A tryptophan on a strand, flanked in sequence by arginines, was the most distinctive residue of this site on the HypC/HybG/HupF family hydrogenase formation chaperone from an unclassified Cellulomonas. The binder was an antibody Fv. All structures and binding effects were computed predictions, and none were measured.

Target sequence: MCLGEVGRVVELRRGGWARVHTADRTVAVSLVTLDAPVEVGDWVVMHAGFALDRLSVAEAQDALALRAGLSPAATAAPRTPLEGSA

Starting antibody: VH: QVQLQQSAAELARPGASVKMSCKASGYTSTSTAIHWVKQRPGQGLEWIGYIAPADGFTEYNQNFKDKTTLTADKSSSTAYMQLNSLTSEDSAVYYCARDDATSDGEYWGQGTLVTVSA VL: DIVLTQSPASLAVSLGQRATISCRASESEEDGGINLSNWFQQTPGQPPKLLIYGASNRASGVPARFSGSGSGTDFSLNIHPMEEDDTAMYFCQQFGVDPYTFGGGTKLEIK

In silico complex, binder last:
């Protein structure tokens, strides 16, 4: 699912638009594809100028870590459950 | 009613720094950014950057990143812009502005004139 | 950076006639923010005032004689009929990608 960029909403604009900060830039995206209101500080995944989905803080941290290559071994897909090891 | 009140005009020498302010009043939301815009006399508008007062996030136009510093004080609803290493090219009116997505309003301060003179 | 080219740089229009100002973007936004163009009016000694947002939507309190159109890279502002209070500078703006950029401005005056 997450082939798009992950970013944090830094500004809401009229007409259903938001400014979203990614790792290296801030861009405008349309919120028209989301079912629920967005607030400044929310995380989204976006592609082609649209916000595709909202992410929880935990989901955003995981997505950013995956993109940075920092946690694939810690969450090895074939066998390691995440919540049972806390 | 939302108003943005900017600080008084500044007269400075080349190489000096100035710090100007933009105080919001009548404004009940802290979730929108304060943008800064430069306008040289009789000329167009240049976007400098913005600051999100809620968490202090800033974004700068690359042309201004070494020239400017944006800060904010949430307790006083005031944003600040400092201009460094002034040259004659920095002589301009500087505006602060915000867009209130919930009230359909865009609000601008009255501008702060900076004059750099040898 | 997206360069916005306004034309003409100066325009004189008789009262009651139509004024048309054009804005051309050097490229579309990278992620498809096509209708992210605004138009501002500025009278001397005053800050800019938003007229049109999203290429074609009038801001609150803006008279119906102001209209905007366009998409992609080409946008225009129309003022019809021209009135004395419309003498001002006009700027287009994009906010789709950093940095936000403005057109160079068009001075509009009564002929």
């Amino acid at each position: 699912m997450c082939l798009g960029e992950v970013g944090r909403v830094v500004e809401l604009r009229r007409g259903g638009w938001a400014r979203v900060h990614t790792a290296d830039r801030t861009v405008a995206v349309s919120l028209v594809t989301l079912d629920a209101p967005v607030e400044v500080g929310d995380w989204v995944v976006m592609h082609a100028g649209f916000a595709l989905d909202r992410l929880s803080v935990a989901e955003a941290q995981d997505a950013l870590a995956l993109r940075a290559g920092l946690s694939p071994a810690a969450t090895a897909a074939p066998r390691t459950p995440l919540e049972g090891s806390a | 009613q939302v108003q943005l009140q900017q600080s008084a005009a500044e007269l400075a020498r080349p190489g000096a720094s100035v710090k100007m302010s933009c105080k919001a009043s009548g404004y009940t939301s802290t979730s929108t950014a304060i943008h800064w815009v430069k306008q040289r006399p009789g000329q167009g508008l240049e976007w400098i950057g913005y600051i999100a007062p809620a968490d202090g996030f800033t974004e700068y136009n690359q042309n201004f990143k070494d020239k400017t510093t944006l800060t904010a004080d949430k307790s006083s609803s005031t944003a600040y812009m400092q201009l460094n290493s002034l040259t004659s090219e920095d002589s301009a009116v500087y505006y602060c502005a915000r867009d209130d997505a919930t009230s359909d309003g865009e609000y601008w301060g009255q501008g702060t004139l900076v004059t750099v003179s040898a | 950076d997206i360069v916005l080219t306004q034309s003409p740089a100066s325009l004189a229009v008789s009262l009651g006639q139509r004024a048309t100002i054009s804005c051309r973007a050097s490229e579309s936004e990278e992620d498809g923010g096509i209708n992210l163009s605004n138009w501002f009016q500025q009278t001397p000694g005053q800050p800019p005032k938003l007229l049109i947002y999203g290429a074609s939507n009038r801001a609150s309190g803006v008279p119906a004689r102001f209209s905007g159109s366009g998409s992609g890279t080409d946008f225009s502002l129309n003022i019809h009929p021209m009135e004395e209070d419309d003498t001002a500078m006009y700027f287009c703006q994009q906010f789709g990608v950093d940095p936000y950029t403005f057109g160079g401005g068009t001075k509009l005056e009564i002929k």

Numbering ran sequentially along each chain, with VH or VL marking the antibody's residues.

## Candidate 1: VH G105L

Once VH G105L was introduced, predicted binding weakened. Leucine added bulk and restricted the backbone in CDR-H3, but neither the starting antibody nor this candidate could be placed reliably on the target, so contacts offered no explanation.

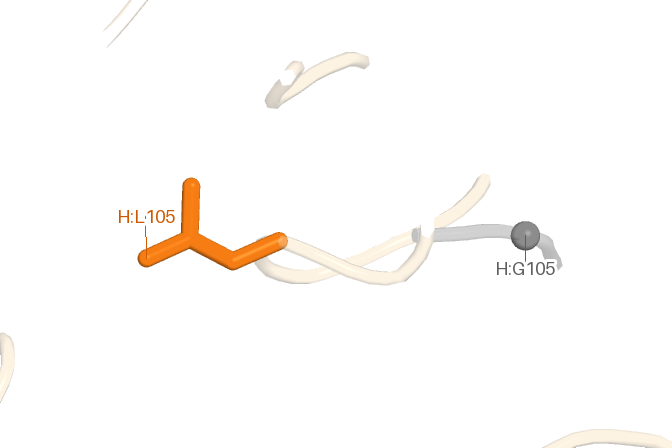
VH G105L, with the old binder overlaid on the new pose, the old residue gray, the new orange, and no target residue (otherwise blue) near enough to draw. These views use one predicted model apiece and draw its polar contacts as dashes; a bond that most other predictions lack is treated as absent in the text.

## Candidate 2: VL D31E

For VL D31E, the computed verdict was an equivalent binder. The edit lengthened a CDR-L1 side chain while preserving its charge. The binding geometry remained uncertain, and the parent sequence stood.

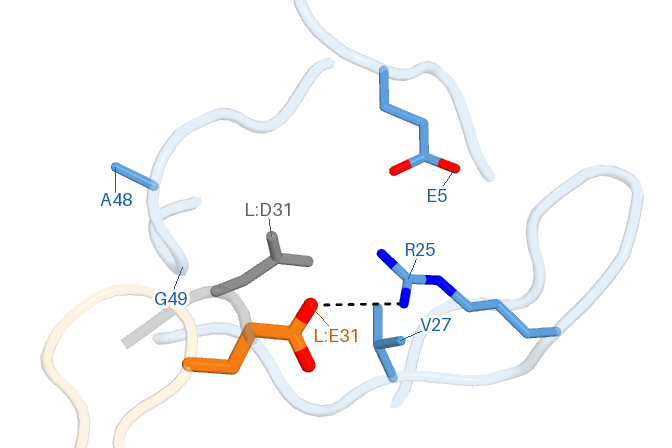
VL D31E with target Glu5, Arg25, Val27, Ala48 and Gly49.

## Candidate 3: VH D99S/G105R and VL V97L

The complex bearing VH D99S/G105R and VL V97L was predicted to be looser than that of the parent sequence. CDR-H3 lost an acid and gained a base, while CDR-L3 gained bulk. A more positive loop may have suited the target's arginines poorly, though no dependable pose supported that inference.

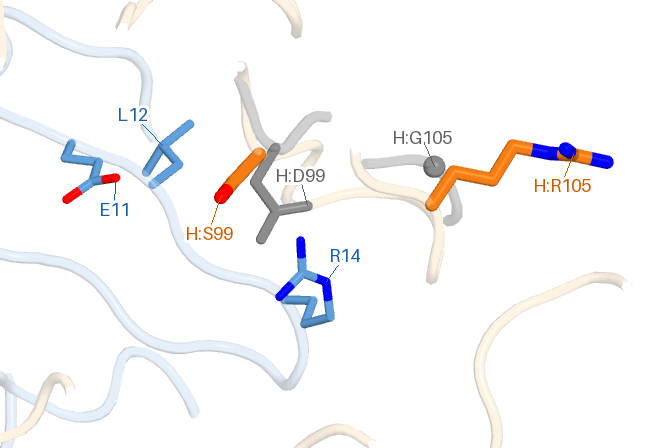
VH D99S/G105R with target Glu11, Leu12 and Arg14, the old binder overlaid on the new pose.

## Candidate 4: VH D99S/D104Y and VL V97S

With VH D99S/D104Y and VL V97S in place, the antibody was expected to bind worse. CDR-H3 gave up two acids and CDR-L3 became more polar. Lost negative charge was a possible cause, but the contacts were unresolved.

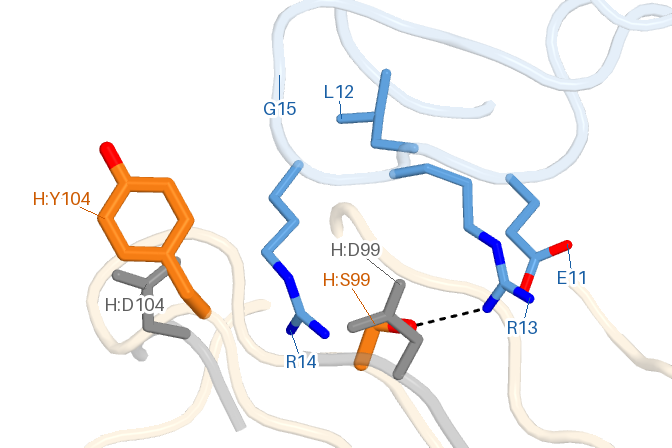
VH D99S/D104Y beside the target stretch from Glu11 to Gly15.

## Candidate 5: VL Y100D

Prediction flagged VL Y100D as probably tighter than the parent sequence. With tyrosine at this CDR-L3 position, the antibody had no settled placement. With aspartate, a defined pose emerged in which VL Asp100 formed a salt bridge to Arg19 on a target strand. Pairing a carboxylate with that guanidinium plausibly anchored the complex. This candidate became the parent sequence.

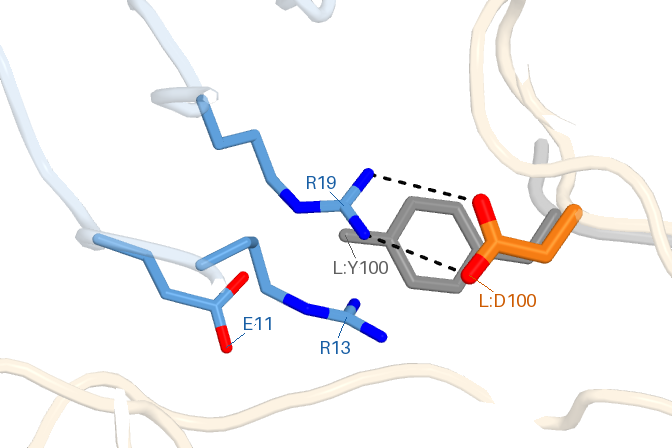
VL Y100D with target Glu11, Arg13 and Arg19.

## Candidate 6: VL D31I

Introducing VL D31I made modelled binding neither tighter nor weaker. The CDR-L1 aspartate had made no lasting contact, whereas isoleucine lay against target Trp17 and Gly49. VL Phe95 meanwhile lost its packing against target Ala28, perhaps cancelling the gain. The edit was not kept.

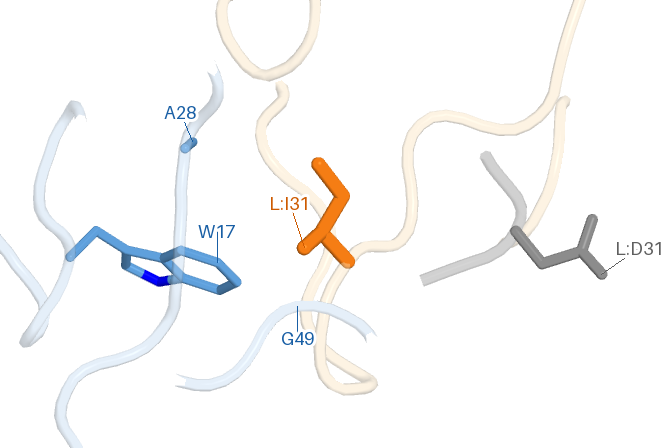
VL D31I with target Trp17, Ala28 and Gly49, the old binder overlaid on the new pose.

## Candidate 7: VH D99W and VL A59Y/G96A/D100K

The predicted verdict on VH D99W with VL A59Y/G96A/D100K was a severely impaired binder. In the parent sequence, VH Asp99 had packed against target Arg13 and Arg14, formed salt bridges with both, and hydrogen-bonded to the Arg14 backbone. VL Asp100 had paired with target Arg19, VL Gly96 had grazed target Val27 and Ala28, and VL Ala59 in CDR-L2 had no regular partner.

The candidate had no reliable pose. Removing both acids and putting lysine near an arginine probably hurt, although no edit was isolated.

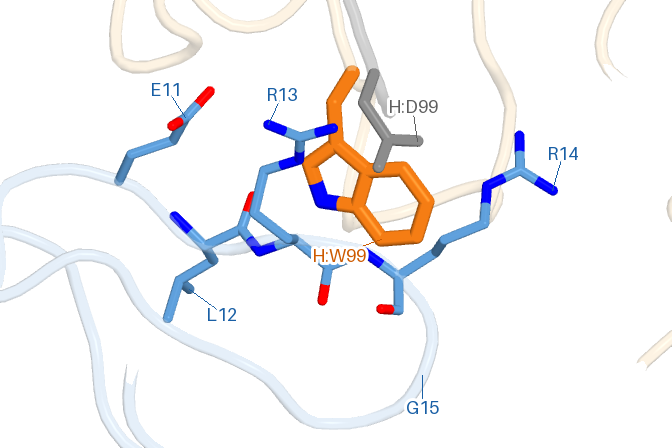
VH D99W with target Glu11 through Gly15, the candidate overlaid on the earlier pose.

## Candidate 8: VL G32S/L36A/F95R

The complex bearing VL G32S/L36A/F95R was predicted to be about as tight as before. In CDR-L1, VL Ser32 brushed target Val27, Ala28 and Phe50 as well as glycine's neighbours, Ala48 and Gly49, while VL Ala36 lost leucine's contact with target Trp17. In CDR-L3, VL Arg95 traded phenylalanine's packing against target Arg13 and Ala28 for a backbone hydrogen bond to Arg13, bringing positive charge near Arg13, Arg14 and Arg19.

Elsewhere, VH Asp99 lost its bridge to target Arg13 and approached the like-charged Glu11. New contacts from VH Glu106 to target Arg14 and VL Val97 to target Val27 may have compensated. The parent sequence stood.

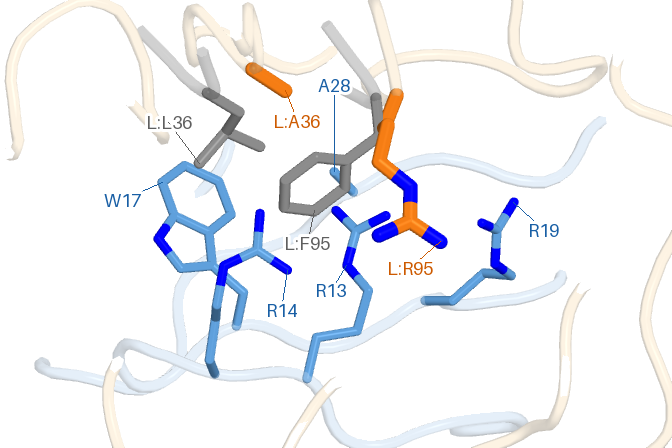
VL L36A/F95R with target Arg13, Arg14, Trp17, Arg19 and Ala28.

## Candidate 9: VH D99V/A101V/G105R and VL G32L

With VH D99V/A101V/G105R and VL G32L in place, computed binding was worse. Previously, VH Asp99 had paired with target Arg13 and Arg14, VH Ala101 had rested on Leu12 and Arg13, VH Gly105 had made a backbone hydrogen bond to Arg14, and VL Gly32 had skimmed Ala48 and Gly49. No trustworthy pose remained. As in candidate 3, a more positive CDR-H3 was a reasonable suspect.

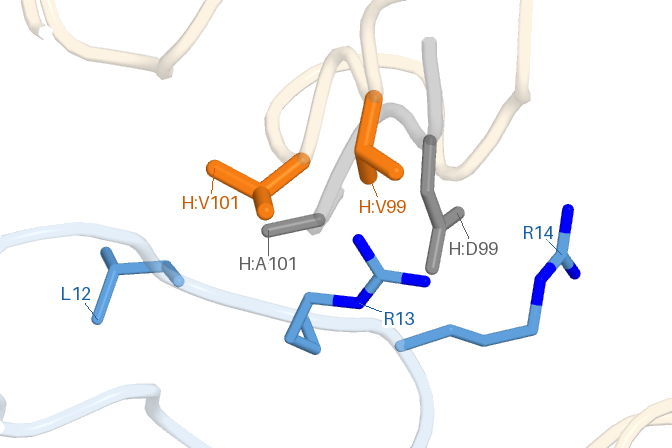
VH D99V/A101V with target Leu12, Arg13 and Arg14.

## Candidate 10: VH S31K/A52V and VL G32L

VH S31K/A52V with VL G32L was flagged as a tighter binder in the predictions. In CDR-H1, VH Ser31 had met target Leu12 through packing and a backbone hydrogen bond. Lysine instead reached a target loop, forming a salt bridge with Glu39 and lying against Val40. VH Val52 in CDR-H2 only grazed target Val10, as alanine had, and VL Leu32 shifted a light contact from target Ala48 and Gly49 to Trp17.

VH Glu59 gained packing against target Thr26, while VH Ala33 lost its backbone hydrogen bond to Glu11 and VH Asp99 its packing against Arg13. The new charge pair may have helped, but was not tested alone. All three edits entered the parent sequence.

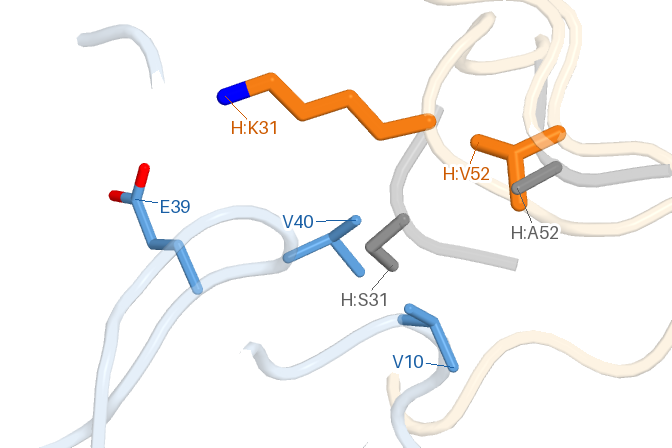
VH S31K/A52V with target Val10, Glu39 and Val40, the old binder overlaid on the new pose.

## Candidate 11: VH A54L

Once VH A54L was introduced, predicted affinity stayed about level. Neither side chain at this CDR-H2 position engaged the target consistently, so the added hydrophobic surface presumably went unused. The edit was set aside.

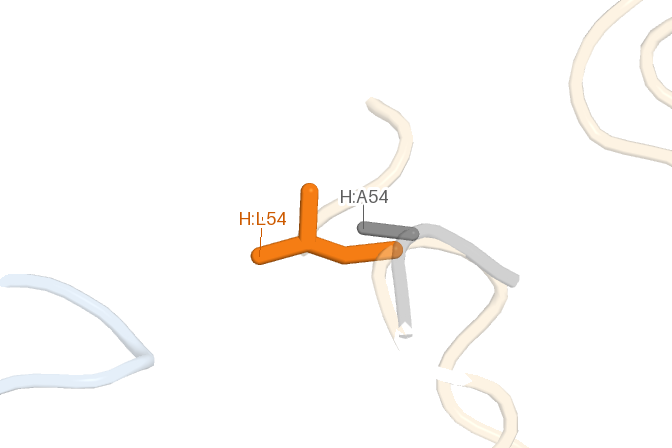
VH A54L, with no target residue near enough to draw.

## Candidate 12: VL D100P

For VL D100P, the modelled verdict was an impaired binder. The salt bridge to target Arg19 gave way to a glancing contact, and packing was lost between VH Tyr50 and Arg19 and between VH Glu59 and Thr26. VH Asp104 gained a backbone hydrogen bond to target Arg14 and VL Ile34 settled against Trp17, apparently without making up the loss. Together with candidate 5, this suggested that the carboxylate itself mattered.

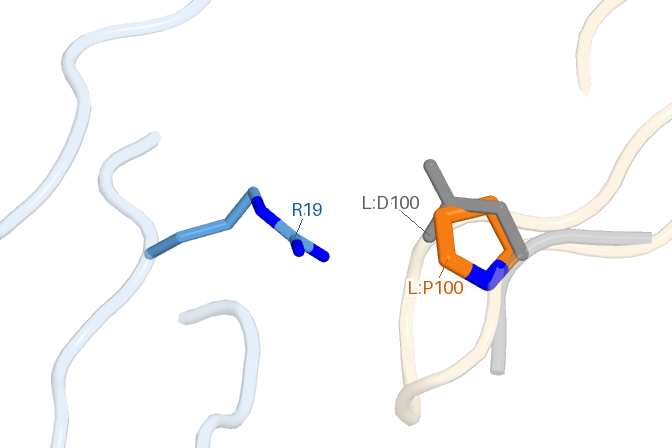
VL D100P with target Arg19.

## Candidate 13: VH D55L/F57L and VL D31L/L36Y

The complex bearing VH D55L/F57L and VL D31L/L36Y was expected to be about as tight as that of the parent sequence. In CDR-H2, VH Leu55 exchanged a salt bridge with target Arg8 for packing against Arg8, Val10, Val40 and Gly41. VH Leu57 kept phenylalanine's contact with target His21 but lost Val10 and Thr80. VL Leu31 newly brushed target Ala48 and Gly49, and VL Tyr36 preserved contact with Trp17 and Ala28.

VH Tyr50 left target Arg19 for Val10 and Thr26, VH Val52 closed on Val10, and VH Glu59 released Thr26. These exchanges seemed to balance, and no edit was kept.

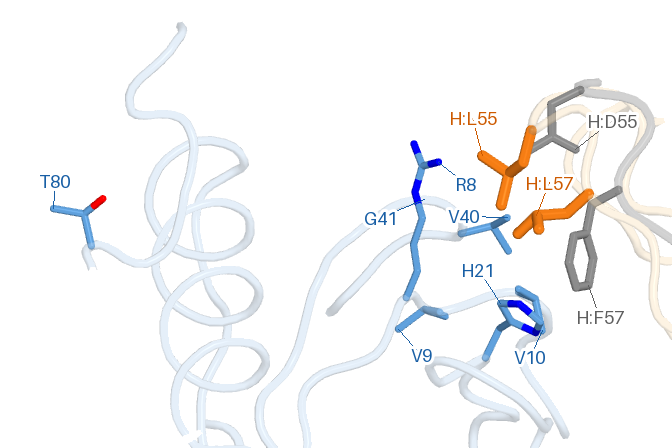
VH D55L/F57L with target residues including Arg8, Val10, His21 and Val40.

## Candidate 14: VH A54L/A101V/S103T and VL V97G

With VH A54L/A101V/S103T and VL V97G in place, the antibody was predicted to bind far better. In CDR-H3, VH Val101 extended alanine's packing against target Leu12 and Arg13 to Arg14, whereas VH Thr103 lost serine's faint contact with Arg14. VH Asp104 gained a salt bridge to that arginine as VH Gly105 lost its backbone hydrogen bond to it. VH position 54 and VL position 97 had no persistent contacts before or after.

A closer fit around target Arg14 was a plausible explanation, since arginine offers both a hydrocarbon stem and a charged tip. No single edit could take the credit: VH A54L alone had changed little, and VH A101V had also appeared in candidate 9. All four were carried forward.

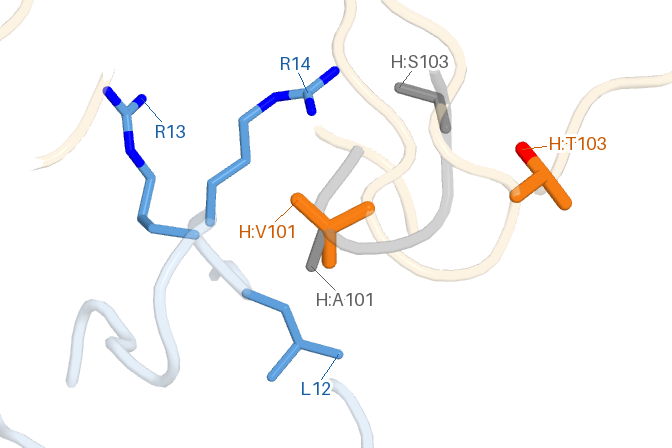
VH A101V/S103T with target Leu12, Arg13 and Arg14.

## Candidate 15: VH V101A/D104Y and VL Q93M

Prediction flagged VH V101A/D104Y with VL Q93M as far looser than the parent sequence. VH Ala101 retained target Arg13 but lost Leu12 and Arg14, and VH Tyr104 made a backbone hydrogen bond to Arg14 in place of the salt bridge. VL Met93 in CDR-L3 grazed target Arg13, as glutamine had. The loss probably arose in CDR-H3, although packing and charge could not be separated.

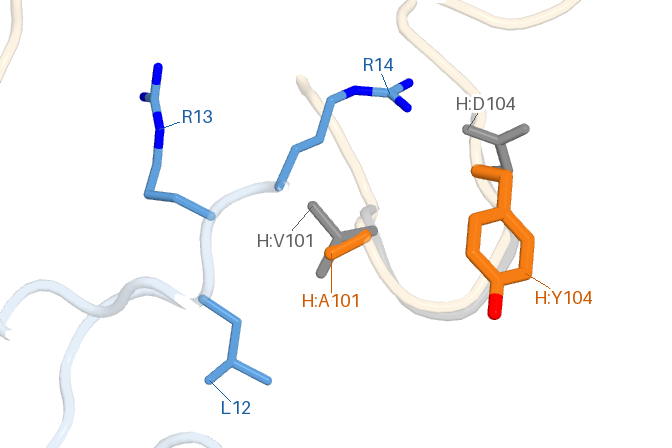
VH V101A/D104Y with target Leu12, Arg13 and Arg14.

## What the predictions favored

Candidate 14 was the best overall, with far better predicted binding than the start. It carried VH S31K/A52V/A54L/A101V/S103T and VL G32L/V97G/Y100D.

Final antibody: VH: QVQLQQSAAELARPGASVKMSCKASGYTSTKTAIHWVKQRPGQGLEWIGYIVPLDGFTEYNQNFKDKTTLTADKSSSTAYMQLNSLTSEDSAVYYCARDDVTTDGEYWGQGTLVTVSA VL: DIVLTQSPASLAVSLGQRATISCRASESEEDLGINLSNWFQQTPGQPPKLLIYGASNRASGVPARFSGSGSGTDFSLNIHPMEEDDTAMYFCQQFGGDPDTFGGGTKLEIK

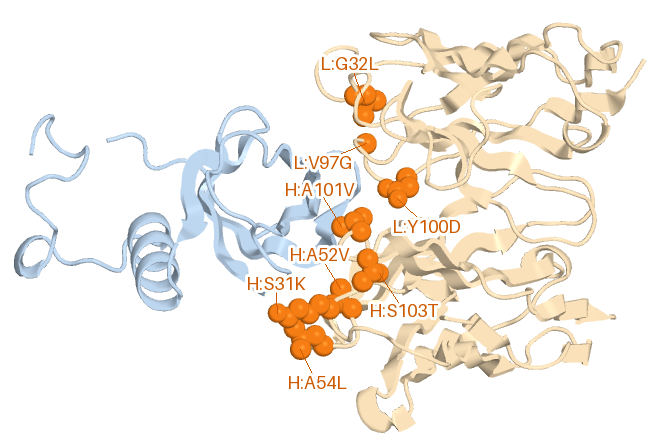
The final complex, with the target pale blue, the binder pale orange, and side chains differing from the start as orange spheres.

The predictions favored acids facing the target's arginines. VL Asp100 opposite Arg19 had the clearest support, while VH Asp99 and VH Asp104 around Arg14 were supported only by combined edits. The best design also placed a compact hydrophobic side chain, VH Val101, along target Leu12 to Arg14, and a long basic one, VH Lys31, beside target Glu39 and Val40.

Aromatic and aliphatic packing surrounded these pairs: VH Tyr50 on target Arg19, VH Phe57 on Val10 and His21, VL Leu36 on Trp17, and VL Phe95 on Arg13, Arg19 and Ala28. CDR-L1 and CDR-H2 tolerated several substitutions, though extra hydrophobic contact there did not assure a predicted gain. The changes to avoid were replacing the acid at VL position 100 and combinations that stripped acids from CDR-H3 or put a large side chain in place of VH Gly105.